Student: The target is a DUF2493 domain-containing protein from Rhodocyclales: MRVIIAGSRAATNEQVLKALGSCPWSGLISCVVCGGARGADEFGAEWAREHKLEVAMYPADWKRYGRRAGPMRNKLMAENADGLIAVWDGGSRGTLNMLDTALQLGLRIFLLRTDLALFWEAPASGVREEAWEFAEERAAIMEFAGDLDTQQAELQAGLEARQRYAPPTINGDEK
The starting design is a minibinder: SEEEDDKELEKAIKSGDPEKIQRQLNKMQRRIEESLSGVKSEKERKKLESKRMAELFRKFNRMVDKAKQ

Folding the sequences together gives this model.
């Protein structure tokens, strides 16, 4: 799965790690989609690098689009992701925009709402969900037929599903 | 009933107890799933479920904001 990790500017590394540890599908993450903001974005990217996962960077073009750069970047991220793990203080408009965009595009959502100390989840419902379902099926097949453990099988199936269902490449965030 | 669920959610929010809020939210999410059990197309059912979850999320946010006033 390609997963956005986002949150309020005040989100701590501990809160991001709590969300990742509590999320039942964090073991399926093969790539972290990062908006380049400080806080949760940065902590999610650091977590991905520590786990030897790919990080896809989607910086906002503030110079060209001004105040619209954030929402436009969030939409581009959601169009290129299967899920969102968010840490939200209940007030951040940027994080709310990310959540609303992910909901509109049918991403799988795991939310830690820090102002209320609770979790909220939403199932996936879009074309990206079809790729996620394929990855789960492939992971089960690989685990049954091979020596791969469940986590390794899930990571490998996520890579195969991304290859099959990936949208056309349209920008320069490739390496 | 939807009105009774909303009243219970508002009551849970006012109590400030995260476990009460979480239990009521979980109950309301289960009711959404149950209300869509008759939808034959899995793709359409998933779209409707996502829409209903988003509506619940926005309603919950409005209730929390109102309780803070």
């Amino acid at each position: 799965m390609r997963v956005i990790i986002a949150g309020s500017r005040a989100a701590t590394n501990e809160q991001v790690l709590k969300a990742l540890g509590s999320c039942p599908w964090s073991g399926l993450i093969s790539c972290v989609v990062c908006g380049g903001a400080r806080g949760a974005d940065e902590f999610g990217a650091e977590w991905a690098r520590e786990h030897k996962l790919e990080v896809a960077m989607y910086p906002a073009d503030w110079k060209r689009y001004g105040r619209r750069a954030g929402p436009m970047r969030n939409k581009l991220m959601a169009e290129n992701a299967d899920g969102l793990i968010a840490v939200w203080d209940g007030g951040s408009r940027g994080t709310l925009n990310m959540l609303d965009t992910a909901l509109q595009l049918g991403l799988r959502i795991f939310l830690l709402r820090t102002d209320l100390a609770l979790f909220w989840e939403a199932p996936a419902s879009g074309v990206r969900e079809e790729a996620w379902e394929f990855a789960e099926e492939r992971a089960a097949i690989m685990e049954f037929a091979g020596d791969l453990d469940t986590q390794q099988a899930e990571l490998q199936a996520g890579l195969e599903a991304r290859q099959r269902y990936a949208p056309p490449t349209i920008n320069g965030d490739e390496k | 009933s939807e009105e009774e669920d909303d009243k219970e959610l508002e009551k849970a929010i006012k109590s400030g107890d995260p476990e009460k809020i979480q239990r009521q939210l979980n109950k309301m999410q289960r009711r959404i799933e149950e209300s869509l059990s008759g939808v034959k197309s899995e793709k359409e059912r998933k779209k409707l479920e996502s829409k209903r979850m988003a509506e619940l999320f926005r309603k919950f946010n409005r209730m929390v904001d109102k309780a803070k006033q």
How does it sit?

Tutor: Every structure and outcome here comes from computational prediction, with no experimental confirmation. Binder helix 2 lies along a target strand: P18 touches A117, I21 and L25 meet L118, and Q22 and Q29 hydrogen-bond to the strand's backbone. On binder helix 3, F57 rests against target L99, L103, L111 and W120, while N61 contacts target W88 and R113. Binder K46 and K68 form salt bridges on either side.

Student: What does the first trial, Q29M/F60W/N61Y, do?

Tutor: It ranks far worse, so the starting design remains the template, our best so far. Binder Q29 hydrogen-bonded to target E121's backbone, F60 touched L116, and N61 hydrogen-bonded to R113. Lost bonds or crowding by larger rings could be responsible, but no reliable binding arrangement emerges to tell us.

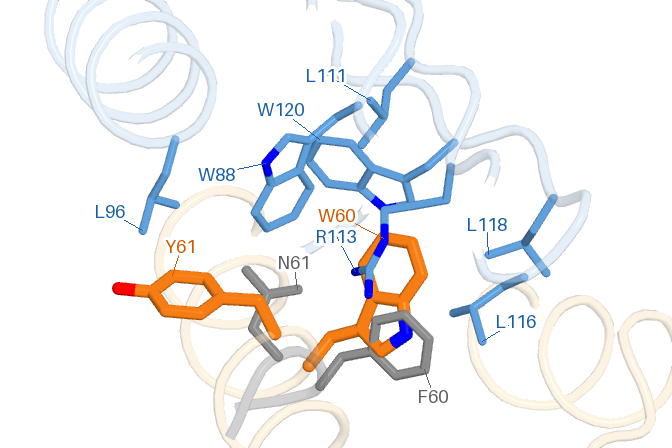
F60W/N61Y near target W88, R113 and L116, with old side chains gray, new ones orange and target residues blue. The close-ups each come from a single predicted structure, whose polar contacts are dashed; the text goes by what most predictions agree on, which may be fewer bonds.

Student: What about S50A, on helix 3?

Tutor: The ranking is about level, and the template stays. Serine only grazes target L103, G106 and S125, and alanine brushes L103 and S125, so the hydroxyl seems to contribute little.

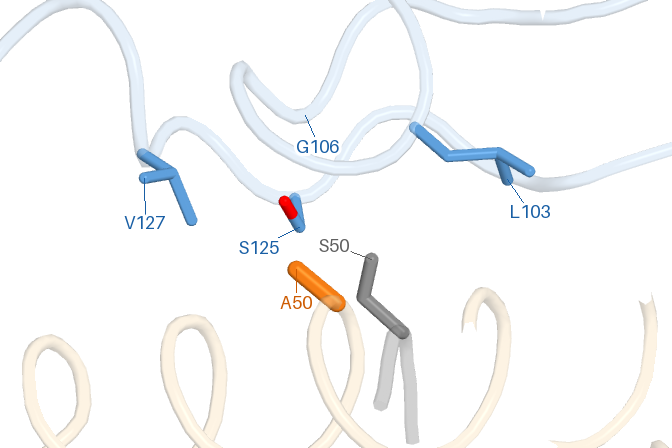
S50A with target L103, G106 and S125.

Student: And Q22E/E49L/F60L?

Tutor: That ranks better and becomes the template. Binder position 22 loses its hydrogen bond to target F119's backbone, and L60 gives up the packing against L116. Binder L49 meets target P123 as glutamate did, while F57 gains contact with L96. Leucine may suit the nonpolar proline ring better, but the mutations arrive together, so none can take the credit.

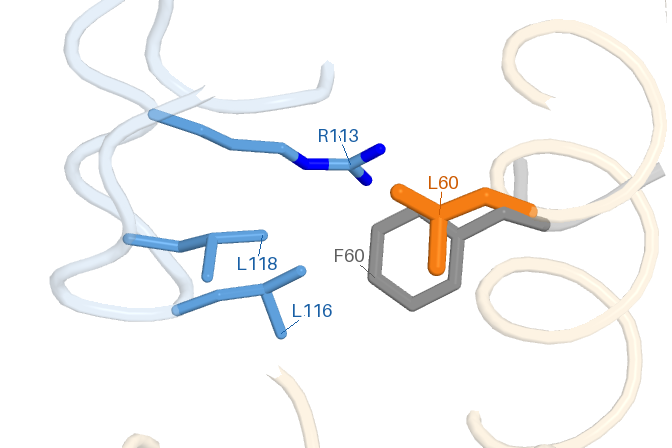
F60L with target R113, L116 and L118.

Student: How does K46R fare?

Tutor: It makes no real difference, and lysine stays. Both side chains lie against target E129 and form salt bridges with E129 and E133, so either positive group appears to serve in this arrangement.

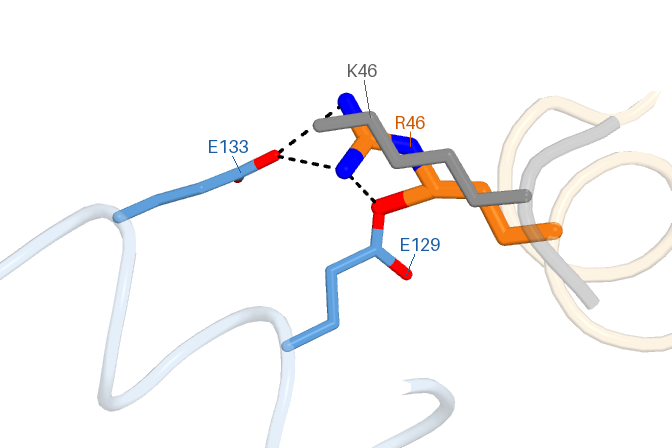
K46R with target E129 and E133.

Student: Next is P18L/S50I/K68N.

Tutor: This ranks far worse and is dropped. In the template, binder P18 touches target A117, S50 sits near L103 and G106, and K68 pairs with D115. Isoleucine might crowd position 50, and asparagine cannot form a salt bridge, but the modelled complex is too uncertain to identify a cause.

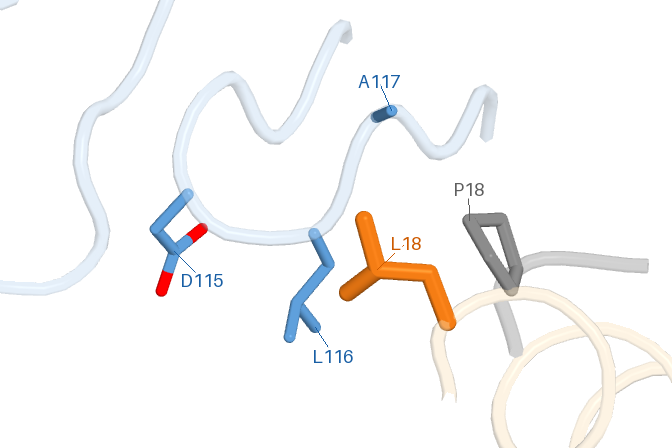
P18L with target D115, L116 and A117.

Student: What if S50A is made on the current template?

Tutor: Now it ranks better and is carried forward. Alanine, like serine, only skims the target around L103 and S125. Binder L49 gains contact with target S125, while K46 stops packing against E129 and A54 against L103. Alanine favors helices and may let this region settle differently, though the contacts offer no clear explanation. A mutation's effect can evidently depend on the surrounding sequence.

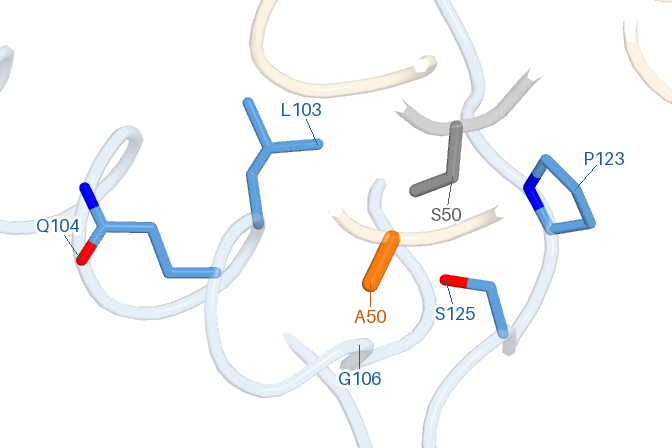
S50A with target L103, Q104, G106 and S125.

Student: What happens with Q29L/L49Y/V64W?

Tutor: The design ranks far worse, with no trustworthy placement on the target, and is discarded. Binder Q29 hydrogen-bonded to target W120 and E121's backbone, which leucine's side chain cannot do. Binder L49 rested against target S125, and V64 against R113 and L116. Large aromatics may not fit there, but their effects cannot be separated.

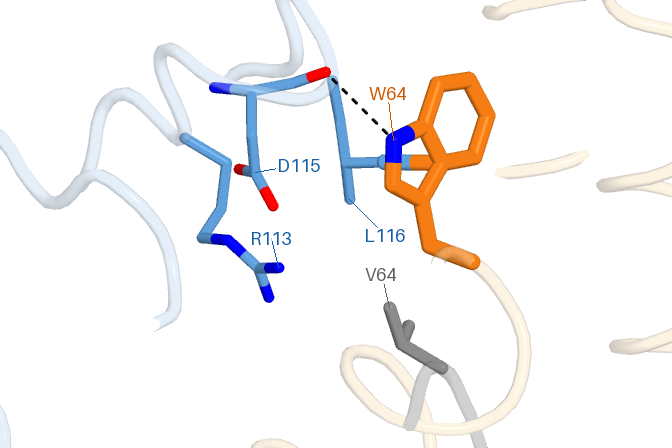
V64W with target R113, D115 and L116.

Student: And E42V/F57V/K68L?

Tutor: These rank far worse, leaving the template unchanged. Binder position 42 has no lasting target contact either way. Where F57 reached target W88, L96, L99, L103 and W120, valine reaches only L103 and W120. Binder L68 also loses the salt bridge to target D115. An underfilled hydrophobic pocket is a plausible cause, though this trial does not isolate it.

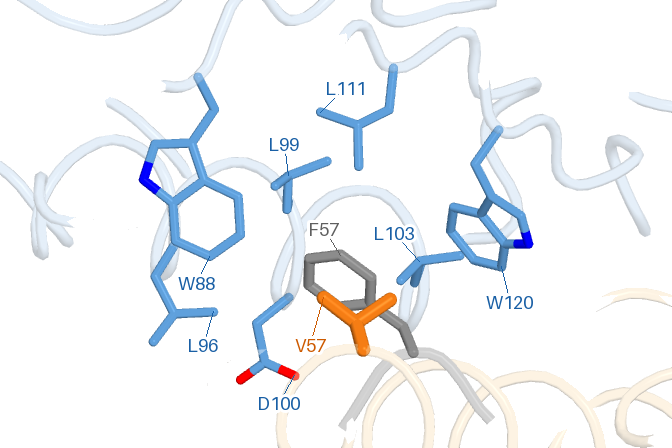
F57V with target W88, L96, L99, L103 and W120.

Student: How does K46R do now that A50 is in place?

Tutor: This time it ranks worse, so lysine is retained. In this template, binder K46 lies along the target loop at S125, G126 and V127, and arginine keeps only S125. Its broader tip may fit that loop less well than it fitted the glutamates earlier.

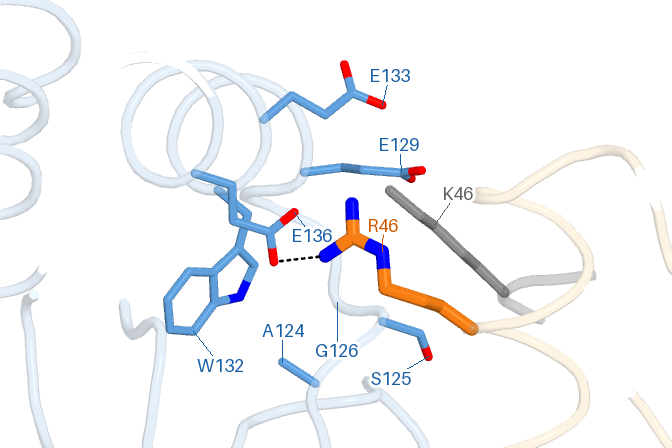
K46R with target S125, G126, E129 and E133.

Student: What does E22L do, on helix 2?

Tutor: It ranks about the same and is not adopted. Glutamate and leucine both make only glancing contact with target L118 and F119, suggesting that this position needs neither the charge nor extra hydrophobicity.

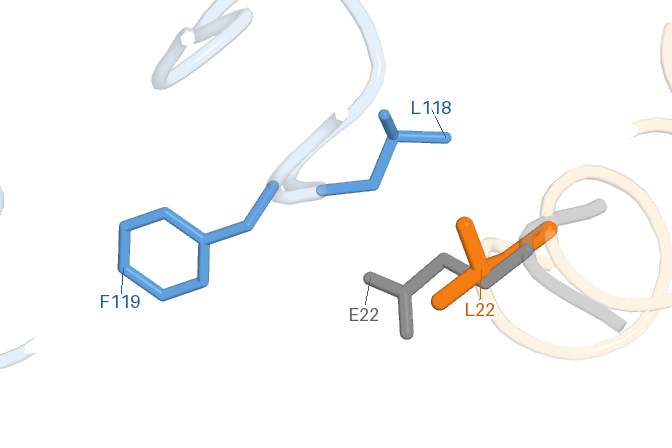
E22L with target L118 and F119.

Student: And Q29H?

Tutor: The ranking holds steady, and glutamine stays. Histidine loses the hydrogen bonds to target W120 and E121's backbone, and the binder shifts: K46 regains a salt bridge to target E133, and L49 moves from S125 to P123. The new contacts may compensate, so Q29's bonds look dispensable.

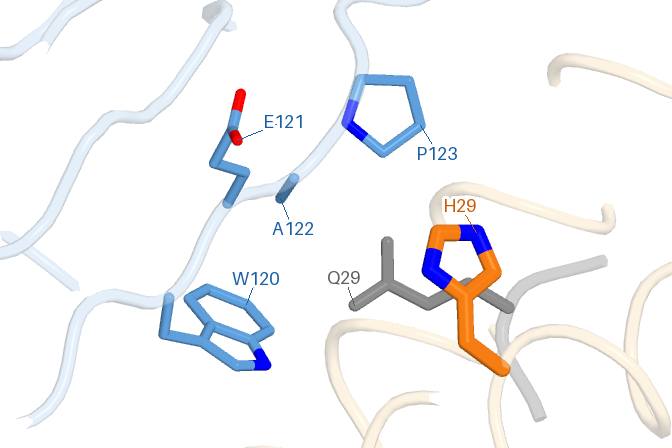
Q29H with target W120, E121 and P123.

Student: What about E42D?

Tutor: There is no appreciable change, so the template stands. Binder E42 has no consistent target partner, and aspartate hardly reaches target E130. Shortening an acidic side chain at the rim seems to matter little.

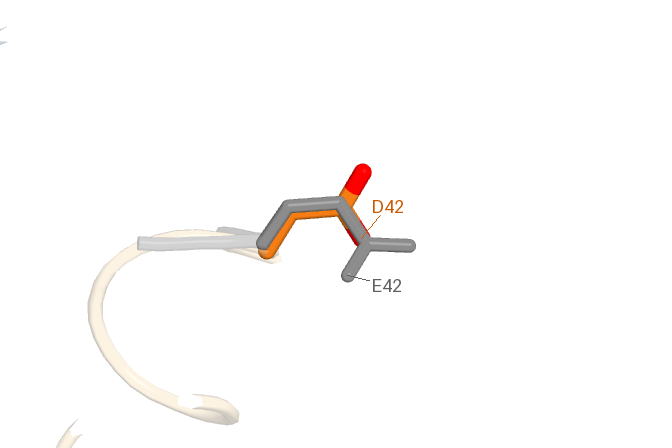
E42D, with the old binder overlaid on the new pose and no target residue close enough to draw.

Student: How does A54T turn out?

Tutor: It ranks better and joins the template. Alanine merely brushed target L103, whereas threonine rests against Q104 and hydrogen-bonds to its backbone. Its hydroxyl and slight extra bulk probably explain the gain. Binder M53 also picks up target W120 and A122, and R58 pairs with D100, although that salt bridge appears in some rejected designs too.

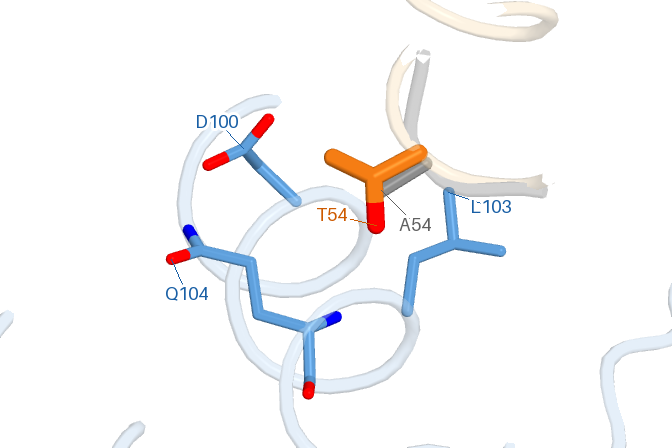
A54T with target D100, L103 and Q104.

Student: What comes of F57L?

Tutor: It ranks far worse, and phenylalanine is kept. Like valine, leucine holds target L103 and W120 but loses W88, L96 and L99. New contacts from binder E22 to target L118 and F119 do not make up for that. As this mutation stands alone, it suggests that hydrophobicity is not enough and that the pocket needs the ring's size and reach.

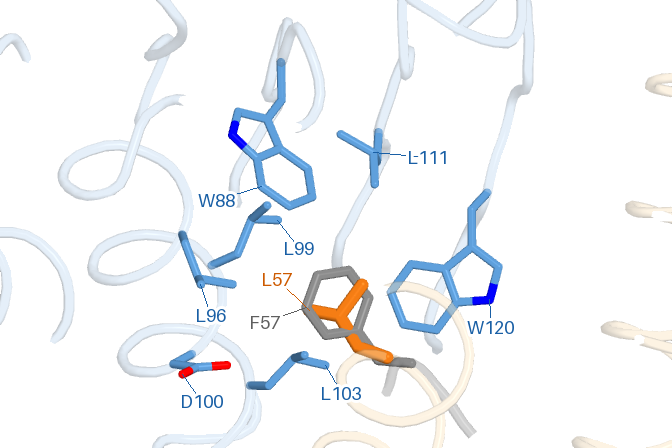
F57L with target W88, L96, L99, L103 and W120.

Student: And L60F, restoring the original residue?

Tutor: The two rank about equally, so leucine remains. Binder L60 grazes target R113 and L118, while phenylalanine lies against L116 and L118. The added contact brings no benefit, and the tie hints that F60L did not drive the earlier joint improvement.

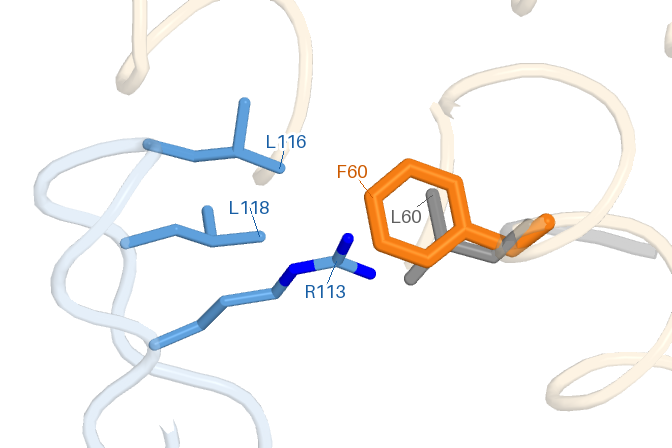
L60F with target R113, L116 and L118.

Student: Which design is best overall?

Tutor: The one carrying Q22E/E49L/S50A/A54T/F60L, which ranks far better than the start and has a confidently predicted interface. Its sequence is: SEEEDDKELEKAIKSGDPEKIERQLNKMQRRIEESLSGVKSEKERKKLLAKRMTELFRKLNRMVDKAKQ

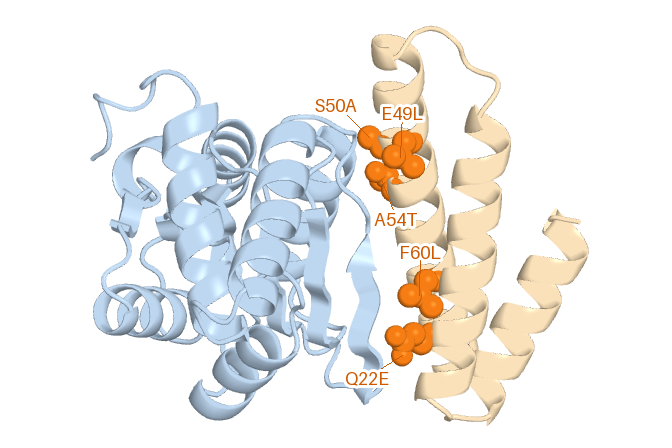
The final complex, with the target pale blue, the binder pale orange and side chains that differ from the start as orange spheres.

Student: So what does this target want from a binder?

Tutor: The predictions favor phenylalanine at binder position 57, filling the pocket of target W88, L96, L99, L103 and W120. Nearby, they favor threonine at 54 to bond with target Q104's backbone, alanine at 50, and lysine at 46 along the target's S125 loop.

Binder P18, I21, L25, L49, M53 and V64 supply further packing, while R58, N61 and K68 make polar links to target D100, R113 and D115, though none is tested alone. Binder positions 22, 29, 42 and 60 tolerate the single mutations tried.

Avoid smaller aliphatic side chains at 57, and arginine at 46 once A50 is present. Be wary too of adding bulk at several interface positions at once, since those combinations leave no credible predicted complex.